The starting design was a 70-residue minibinder that laid two helices against the nucleoid-associated protein HKO67_14205 from Bacteroidota.

Target sequence: MFGDLMGMMGKIQETQKKVEETKERLNSVLIDEASSDGLLKVTITANRKIKDVVIAEELLNDKDQLQDYLVMVLNNAIERATKTHETELAAVAKDGMPDIPGLDGFK

Starting design: DEDFTLAELRRLKKRAKAYKKAAEKRLAAALKENGNDPKSAGARLDQLQIDLYNQILETIDELIAKKKAQ

Structure prediction before any mutation:
Amino acid sequence: MFGDLMGMMGKIQETQKKVEETKERLNSVLIDEASSDGLLKVTITANRKIKDVVIAEELLNDKDQLQDYLVMVLNNAIERATKTHETELAAVAKDGMPDIPGLDGFK
Amino acid sequence: DEDFTLAELRRLKKRAKAYKKAAEKRLAAALKENGNDPKSAGARLDQLQIDLYNQILETIDELIAKKKAQ
Repeated sequence: MFGDLMGMMGKIQETQKKVEETKERLNSVLIDEASSDGLLKVTITANRKIKDVVIAEELLNDKDQLQDYLVMVLNNAIERATKTHETELAAVAKDGMPDIPGLDGFK
Repeated sequence: DEDFTLAELRRLKKRAKAYKKAAEKRLAAALKENGNDPKSAGARLDQLQIDLYNQILETIDELIAKKKAQ
């Protein structure tokens, strides 16, 4: 216990370094989200950066409809990107941290 | 098994305080980025580290007090 202070502090810092490395890698993790009819498609990174938006010609005929599609598909894309981001960070924390109360909450 | 000297304990305390401060700074940034959501993985990880360093600092302070009492 007493002799483990430096080891514990080192493990915490090593885990934080892995967290930072994972955040960098998530810039290359792509998530594709689309409306149910496939007329609007969005590509987003797991760090929630939008890379591409593809709009079918049919949606250009009704501005209000296009706006509703955008809100729905973009919010769904952000939700999926957020979930992937959360899952990856929780996995890194679980692998790298000591067995401490509260860590199990990242399942 | 191994006893830390008073000088070693003081150096560990300074390091633990610095790491805690870094985690506090990251927590503030994570909350700002995620709409003040303390349940985000980033915020929870930073808060966990703050809690761990608080425990480590308590342990270091207890050991320092014991060394001074000798």

Its second helix made most of the contacts, setting Leu45, Leu52 and Ile56 against hydrophobic target residues including Met9, Ile12 and Val19. Binder Gln49 and Tyr53 hydrogen-bonded to target Gln16 and Gln13, respectively, while Arg26 and Tyr19 of the first helix rested against the same glutamines. All structures and outcomes described here were computed predictions, not measurements.

## Round 1: positions 19, 44 and 56

With methionine in place of Tyr19, phenylalanine in place of Arg44 and methionine in place of Ile56, the binder ranked far lower. Both methionines kept their predecessors' partners. Phenylalanine added contacts with target Gly102 and Leu103 but lacked arginine's hydrogen bond to the Gly105 backbone. Packing also thinned elsewhere, and no single substitution could be blamed.

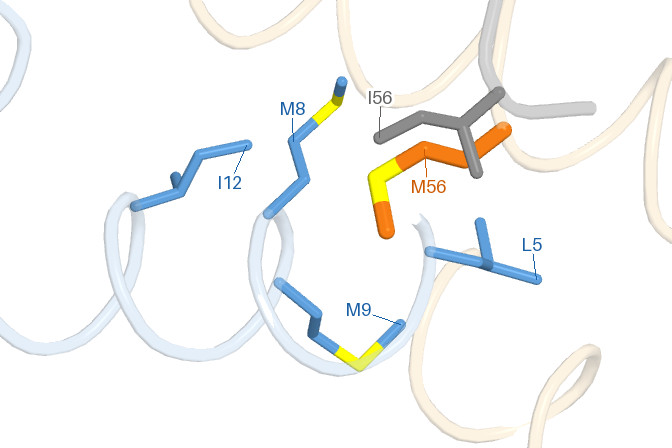
Methionine (orange) in place of Ile56 (gray), with target Leu5, Met8, Met9 and Ile12 (blue). Throughout, dashed lines are the polar contacts of just the one model drawn; the description keeps to bonds found in a majority of the models.

## Round 2: position 26

Threonine in place of Arg26 made predicted affinity fall sharply. Arginine had lain against target Gln16, which the short, branched threonine hardly reached, suggesting that this position needed a longer side chain.

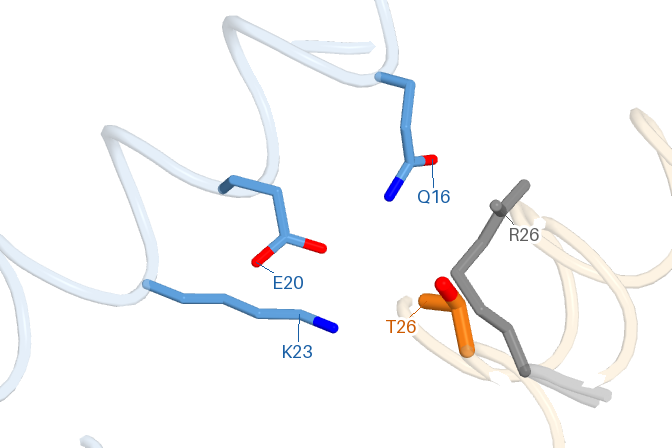
Threonine in place of Arg26, with target Gln16, Glu20 and Lys23.

## Round 3: position 2

Glutamine in place of Glu2 left the ranking essentially unchanged. This loop residue had only grazed target Phe2, and glutamine found no lasting partner, so the charge appeared dispensable.

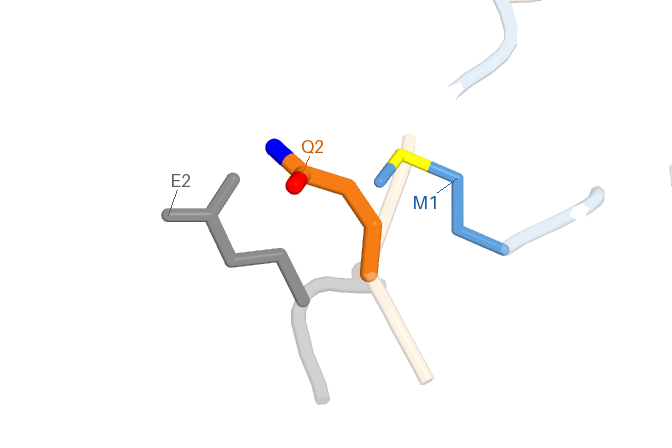
Glutamine in place of Glu2, with target Met1.

## Round 4: positions 4, 12 and 45

Tyrosine in place of Phe4, methionine in place of Leu12 and isoleucine in place of Leu45 raised predicted affinity, giving a new working design. Tyrosine left target Phe2 but hydrogen-bonded to the Leu5 backbone. Methionine settled against target Leu5 and Met6, where leucine had made little contact, and isoleucine added target Leu89. Fuller hydrophobic packing at both ends of the interface may explain the joint gain.

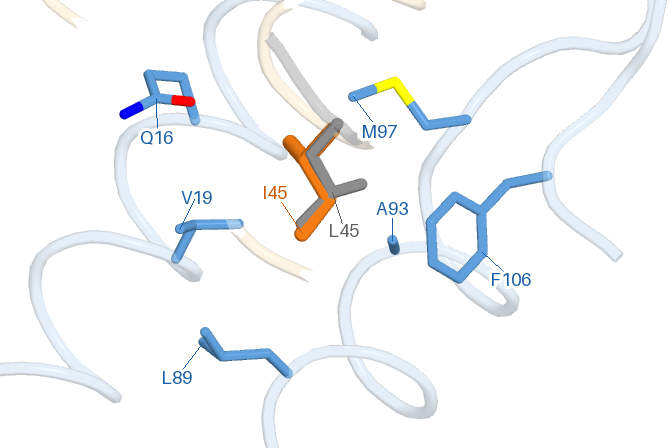
Isoleucine in place of Leu45, with target Val19, Leu89, Ala93 and Phe106.

## Round 5: positions 35, 53 and 59

A variant with serine in place of Gly35, asparagine in place of Tyr53 and tryptophan in place of Thr59 ranked far below the working design. Position 35 remained out of contact. Asparagine gave up target Ile12 and Gln13 for a hydrogen bond to Gln16. Tryptophan reached beyond target Leu5 to Met8, Met9 and Ile100, but the binder shifted, perhaps to accommodate its bulk.

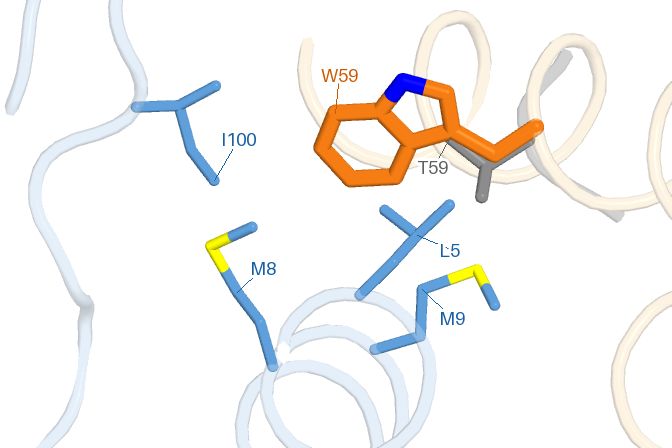
Tryptophan in place of Thr59, with target Leu5, Met8, Met9 and Ile100, the old binder overlaid on the new pose.

## Round 6: position 55

Alanine in place of Gln55 ranked higher and was carried forward. Contact with target Phe2 persisted, while binder Thr59 and Asp51 newly met target Phe2 and Leu103, respectively. A nonpolar side chain probably suited these hydrophobic surroundings better than an amide.

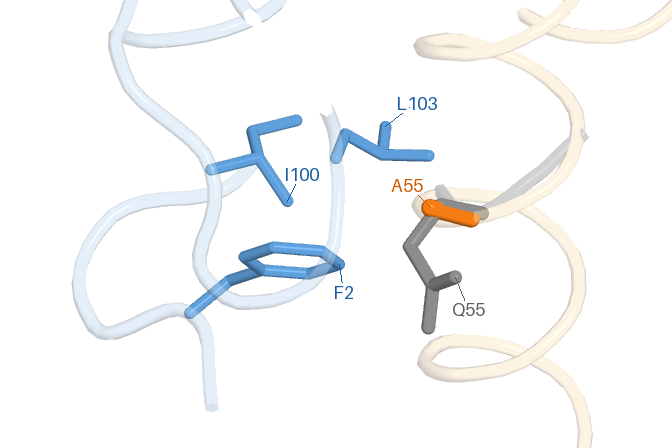
Alanine in place of Gln55, with target Phe2, Ile100 and Leu103.

## Round 7: positions 51, 53 and 63

With tyrosine in place of Asp51, phenylalanine in place of Tyr53 and tyrosine in place of Leu63, predicted affinity fell. Position 51 lost target Leu103, while position 63 gained packing against target Leu5. Phenylalanine preserved the ring's packing but had no hydroxyl to bond with target Gln13, one plausible contributor to the decline.

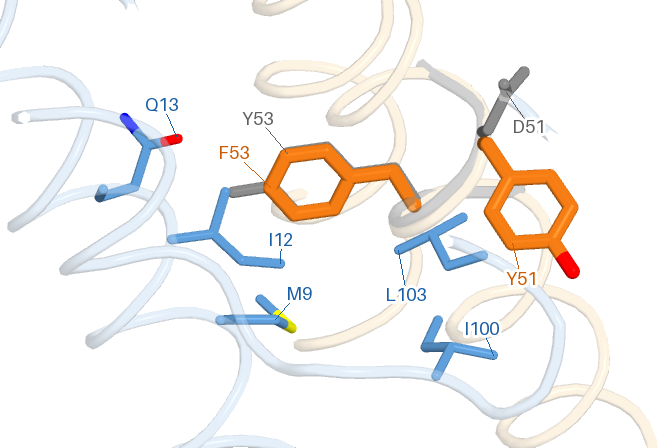
Phenylalanine in place of Tyr53 and tyrosine in place of Asp51, with target Met9, Ile12, Gln13 and Leu103.

## Round 8: positions 15, 19 and 53

Tryptophan in place of Arg15, serine in place of Tyr19 and isoleucine in place of Tyr53 together ranked far lower. Tryptophan gained target Met9, but serine lost touch with the target and isoleucine only brushed its Ile12. Removing both tyrosines from target Gln13 likely outweighed the added packing.

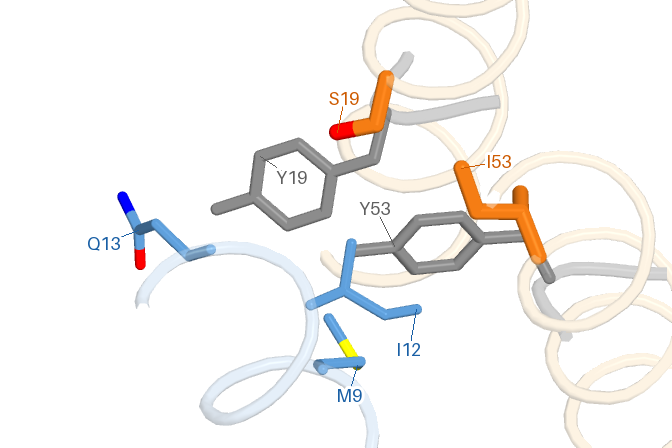
Isoleucine in place of Tyr53 and serine in place of Tyr19, with target Met9, Ile12 and Gln13.

## Round 9: positions 26, 46 and 49

With phenylalanine in place of Arg26, glutamine in place of Asp46 and isoleucine in place of Gln49, predicted affinity rose, and all three entered the working design. Isoleucine retained packing against target Ile12, Gln16 and Met97, while the hydrogen bond to Gln16 passed to the longer side chain now at binder position 46. Phenylalanine covered target Gln16 and Glu20. Binder Glu33 also formed a salt bridge with target Lys23, and binder Glu33 and Asn34 hydrogen-bonded to target Arg48. These contributions could not be separated.

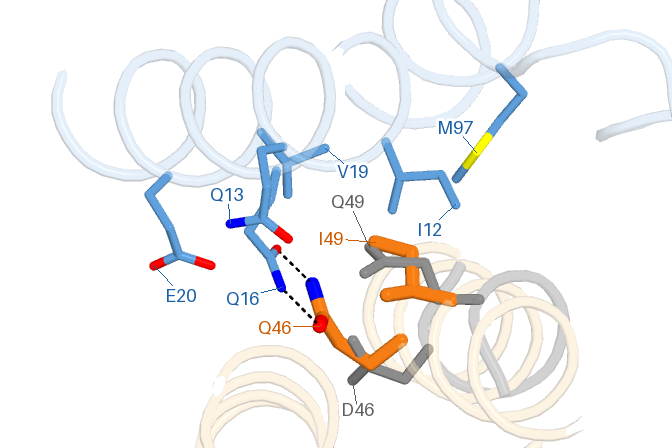
Isoleucine in place of Gln49 and glutamine in place of Asp46, with target Ile12, Gln16 and Met97.

## Round 10: positions 2, 19 and 49

Tyrosine in place of Glu2, asparagine in place of Tyr19 and tryptophan in place of Ile49 brought a steep fall in predicted affinity. Position 2 stayed peripheral, asparagine lost target Met9, and tryptophan added target Thr15. Binder Tyr53 no longer bonded to target Gln13, possibly disturbed by its altered neighbours.

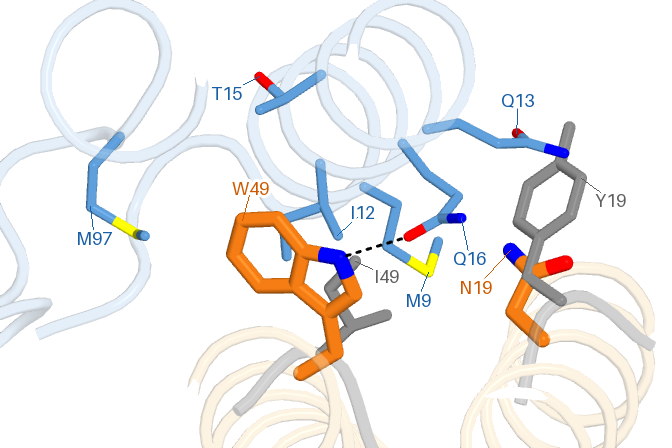
Tryptophan in place of Ile49 and asparagine in place of Tyr19, with target Met9, Gln13, Thr15 and Gln16.

## Round 11: position 2

Isoleucine in place of Glu2 ranked about level with the working design and was not kept. It merely skimmed target Gly3, consistent with a position outside the interface proper.

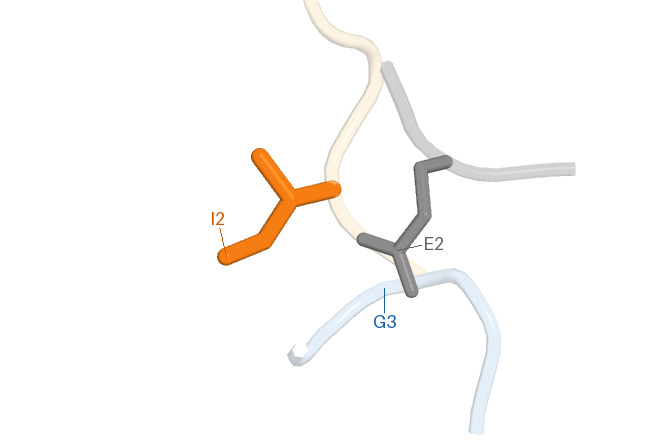
Isoleucine in place of Glu2, with target Gly3, the old binder overlaid on the new pose.

## Round 12: position 42

Isoleucine in place of Gly42 ranked lower. It made fuller contact with target Leu89, but the backbone of binder Glu33 lost its hydrogen bond to target Arg48. The added bulk may have hindered close approach.

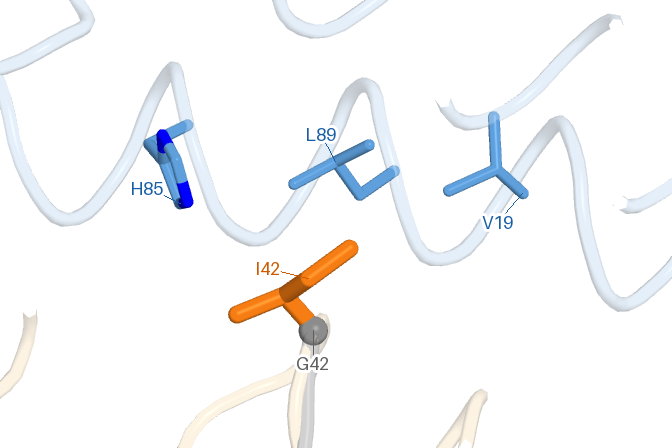
Isoleucine in place of Gly42, with target Val19, His85 and Leu89.

## Round 13: position 59

With glutamate in place of Thr59, predicted affinity held roughly steady, and threonine stayed. Both residues lay against target Phe2 and Leu5, so this site apparently tolerated a charge.

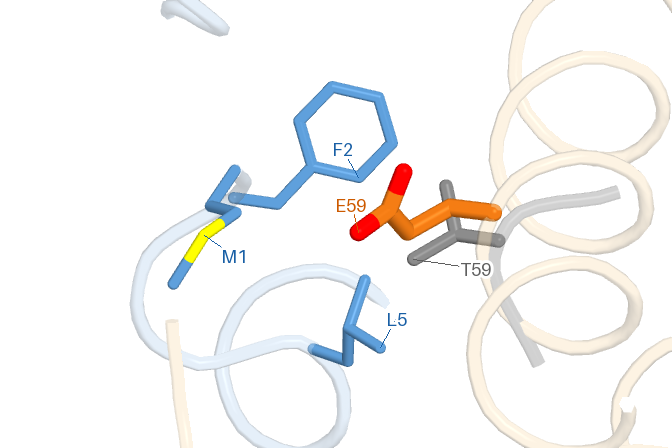
Glutamate in place of Thr59, with target Met1, Phe2 and Leu5.

## Round 14: position 55

Valine in place of Ala55 made little difference to the ranking and was not adopted. It traded target Phe2 for Ile100 and Leu103, seemingly an even exchange of hydrophobic partners.

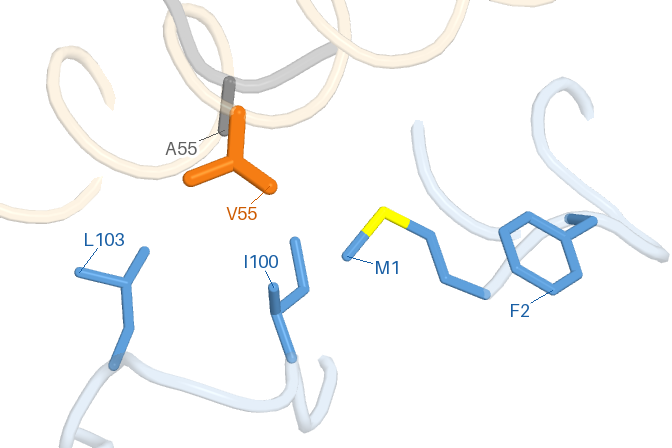
Valine in place of Ala55, with target Phe2, Ile100 and Leu103.

## Round 15: positions 2, 30 and 56

Valine in place of Glu2, glutamate in place of Ala30 and threonine in place of Ile56 lowered predicted affinity. Valine scarcely met the target. Glutamate gained a salt bridge with target Lys23, but both hydrogen bonds to target Arg48 disappeared. The smaller, polar threonine lost target Met8, and either loss may have mattered.

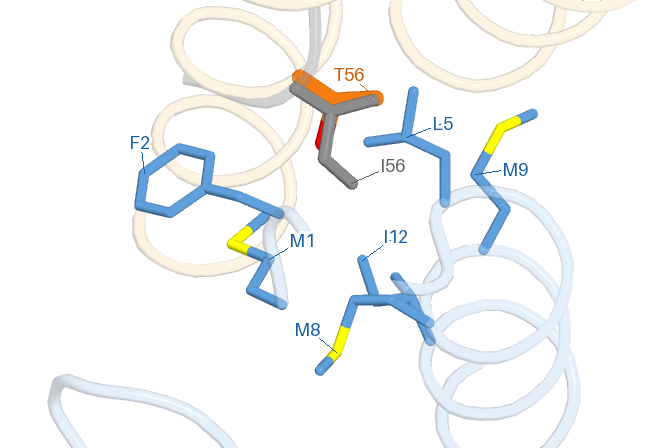
Threonine in place of Ile56, with target Leu5, Met8, Met9 and Ile12.

## Round 16: position 19

Valine in place of Tyr19 ranked below the working design. It kept target Gln13 but lost Met9, and the hydrogen bond from binder Tyr53 moved from target Gln13 to the Met9 backbone. The larger Tyr19 thus seemed both to cover the target and to position its neighbour.

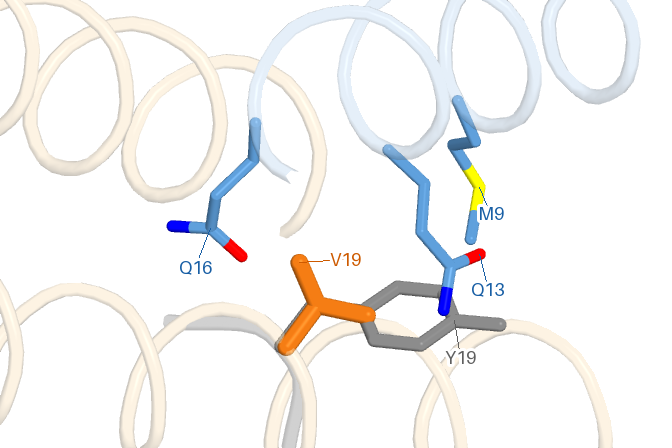
Valine in place of Tyr19, with target Met9, Gln13 and Gln16.

## The resulting design

The best design came from round 9, included the substitutions of rounds 4 and 6, and ranked far higher than the start.

Final sequence: DEDYTLAELRRMKKRAKAYKKAAEKFLAAALKENGNDPKSAGARIQQLIIDLYNAILETIDELIAKKKAQ

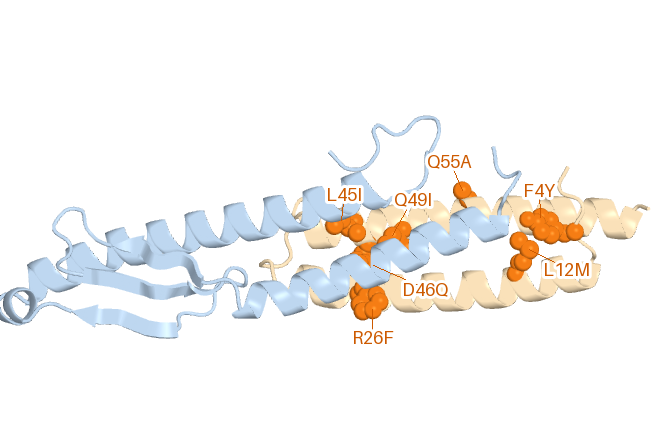
The final complex, with the target pale blue, the binder pale orange and substituted side chains as orange spheres.

The predictions favored a hydrophobic stripe of binder Ile45, Ile49, Leu52 and Ile56 against target Met8, Met9, Ile12, Val19 and Met97, extended by binder Met12 on target Leu5 and Met6. Beside it, they favored tyrosines at positions 19 and 53 around target Gln13, and a large side chain at 26 with a hydrogen-bonding glutamine at 46 for target Gln16. Position 55 suited a small nonpolar residue, whereas position 2 mattered little.

Single substitutions argued against short side chains at 19 or 26 and bulk at 42. Less directly, combined substitutions argued against replacing Tyr53 or Ile56, or placing tryptophan at 49 or 59.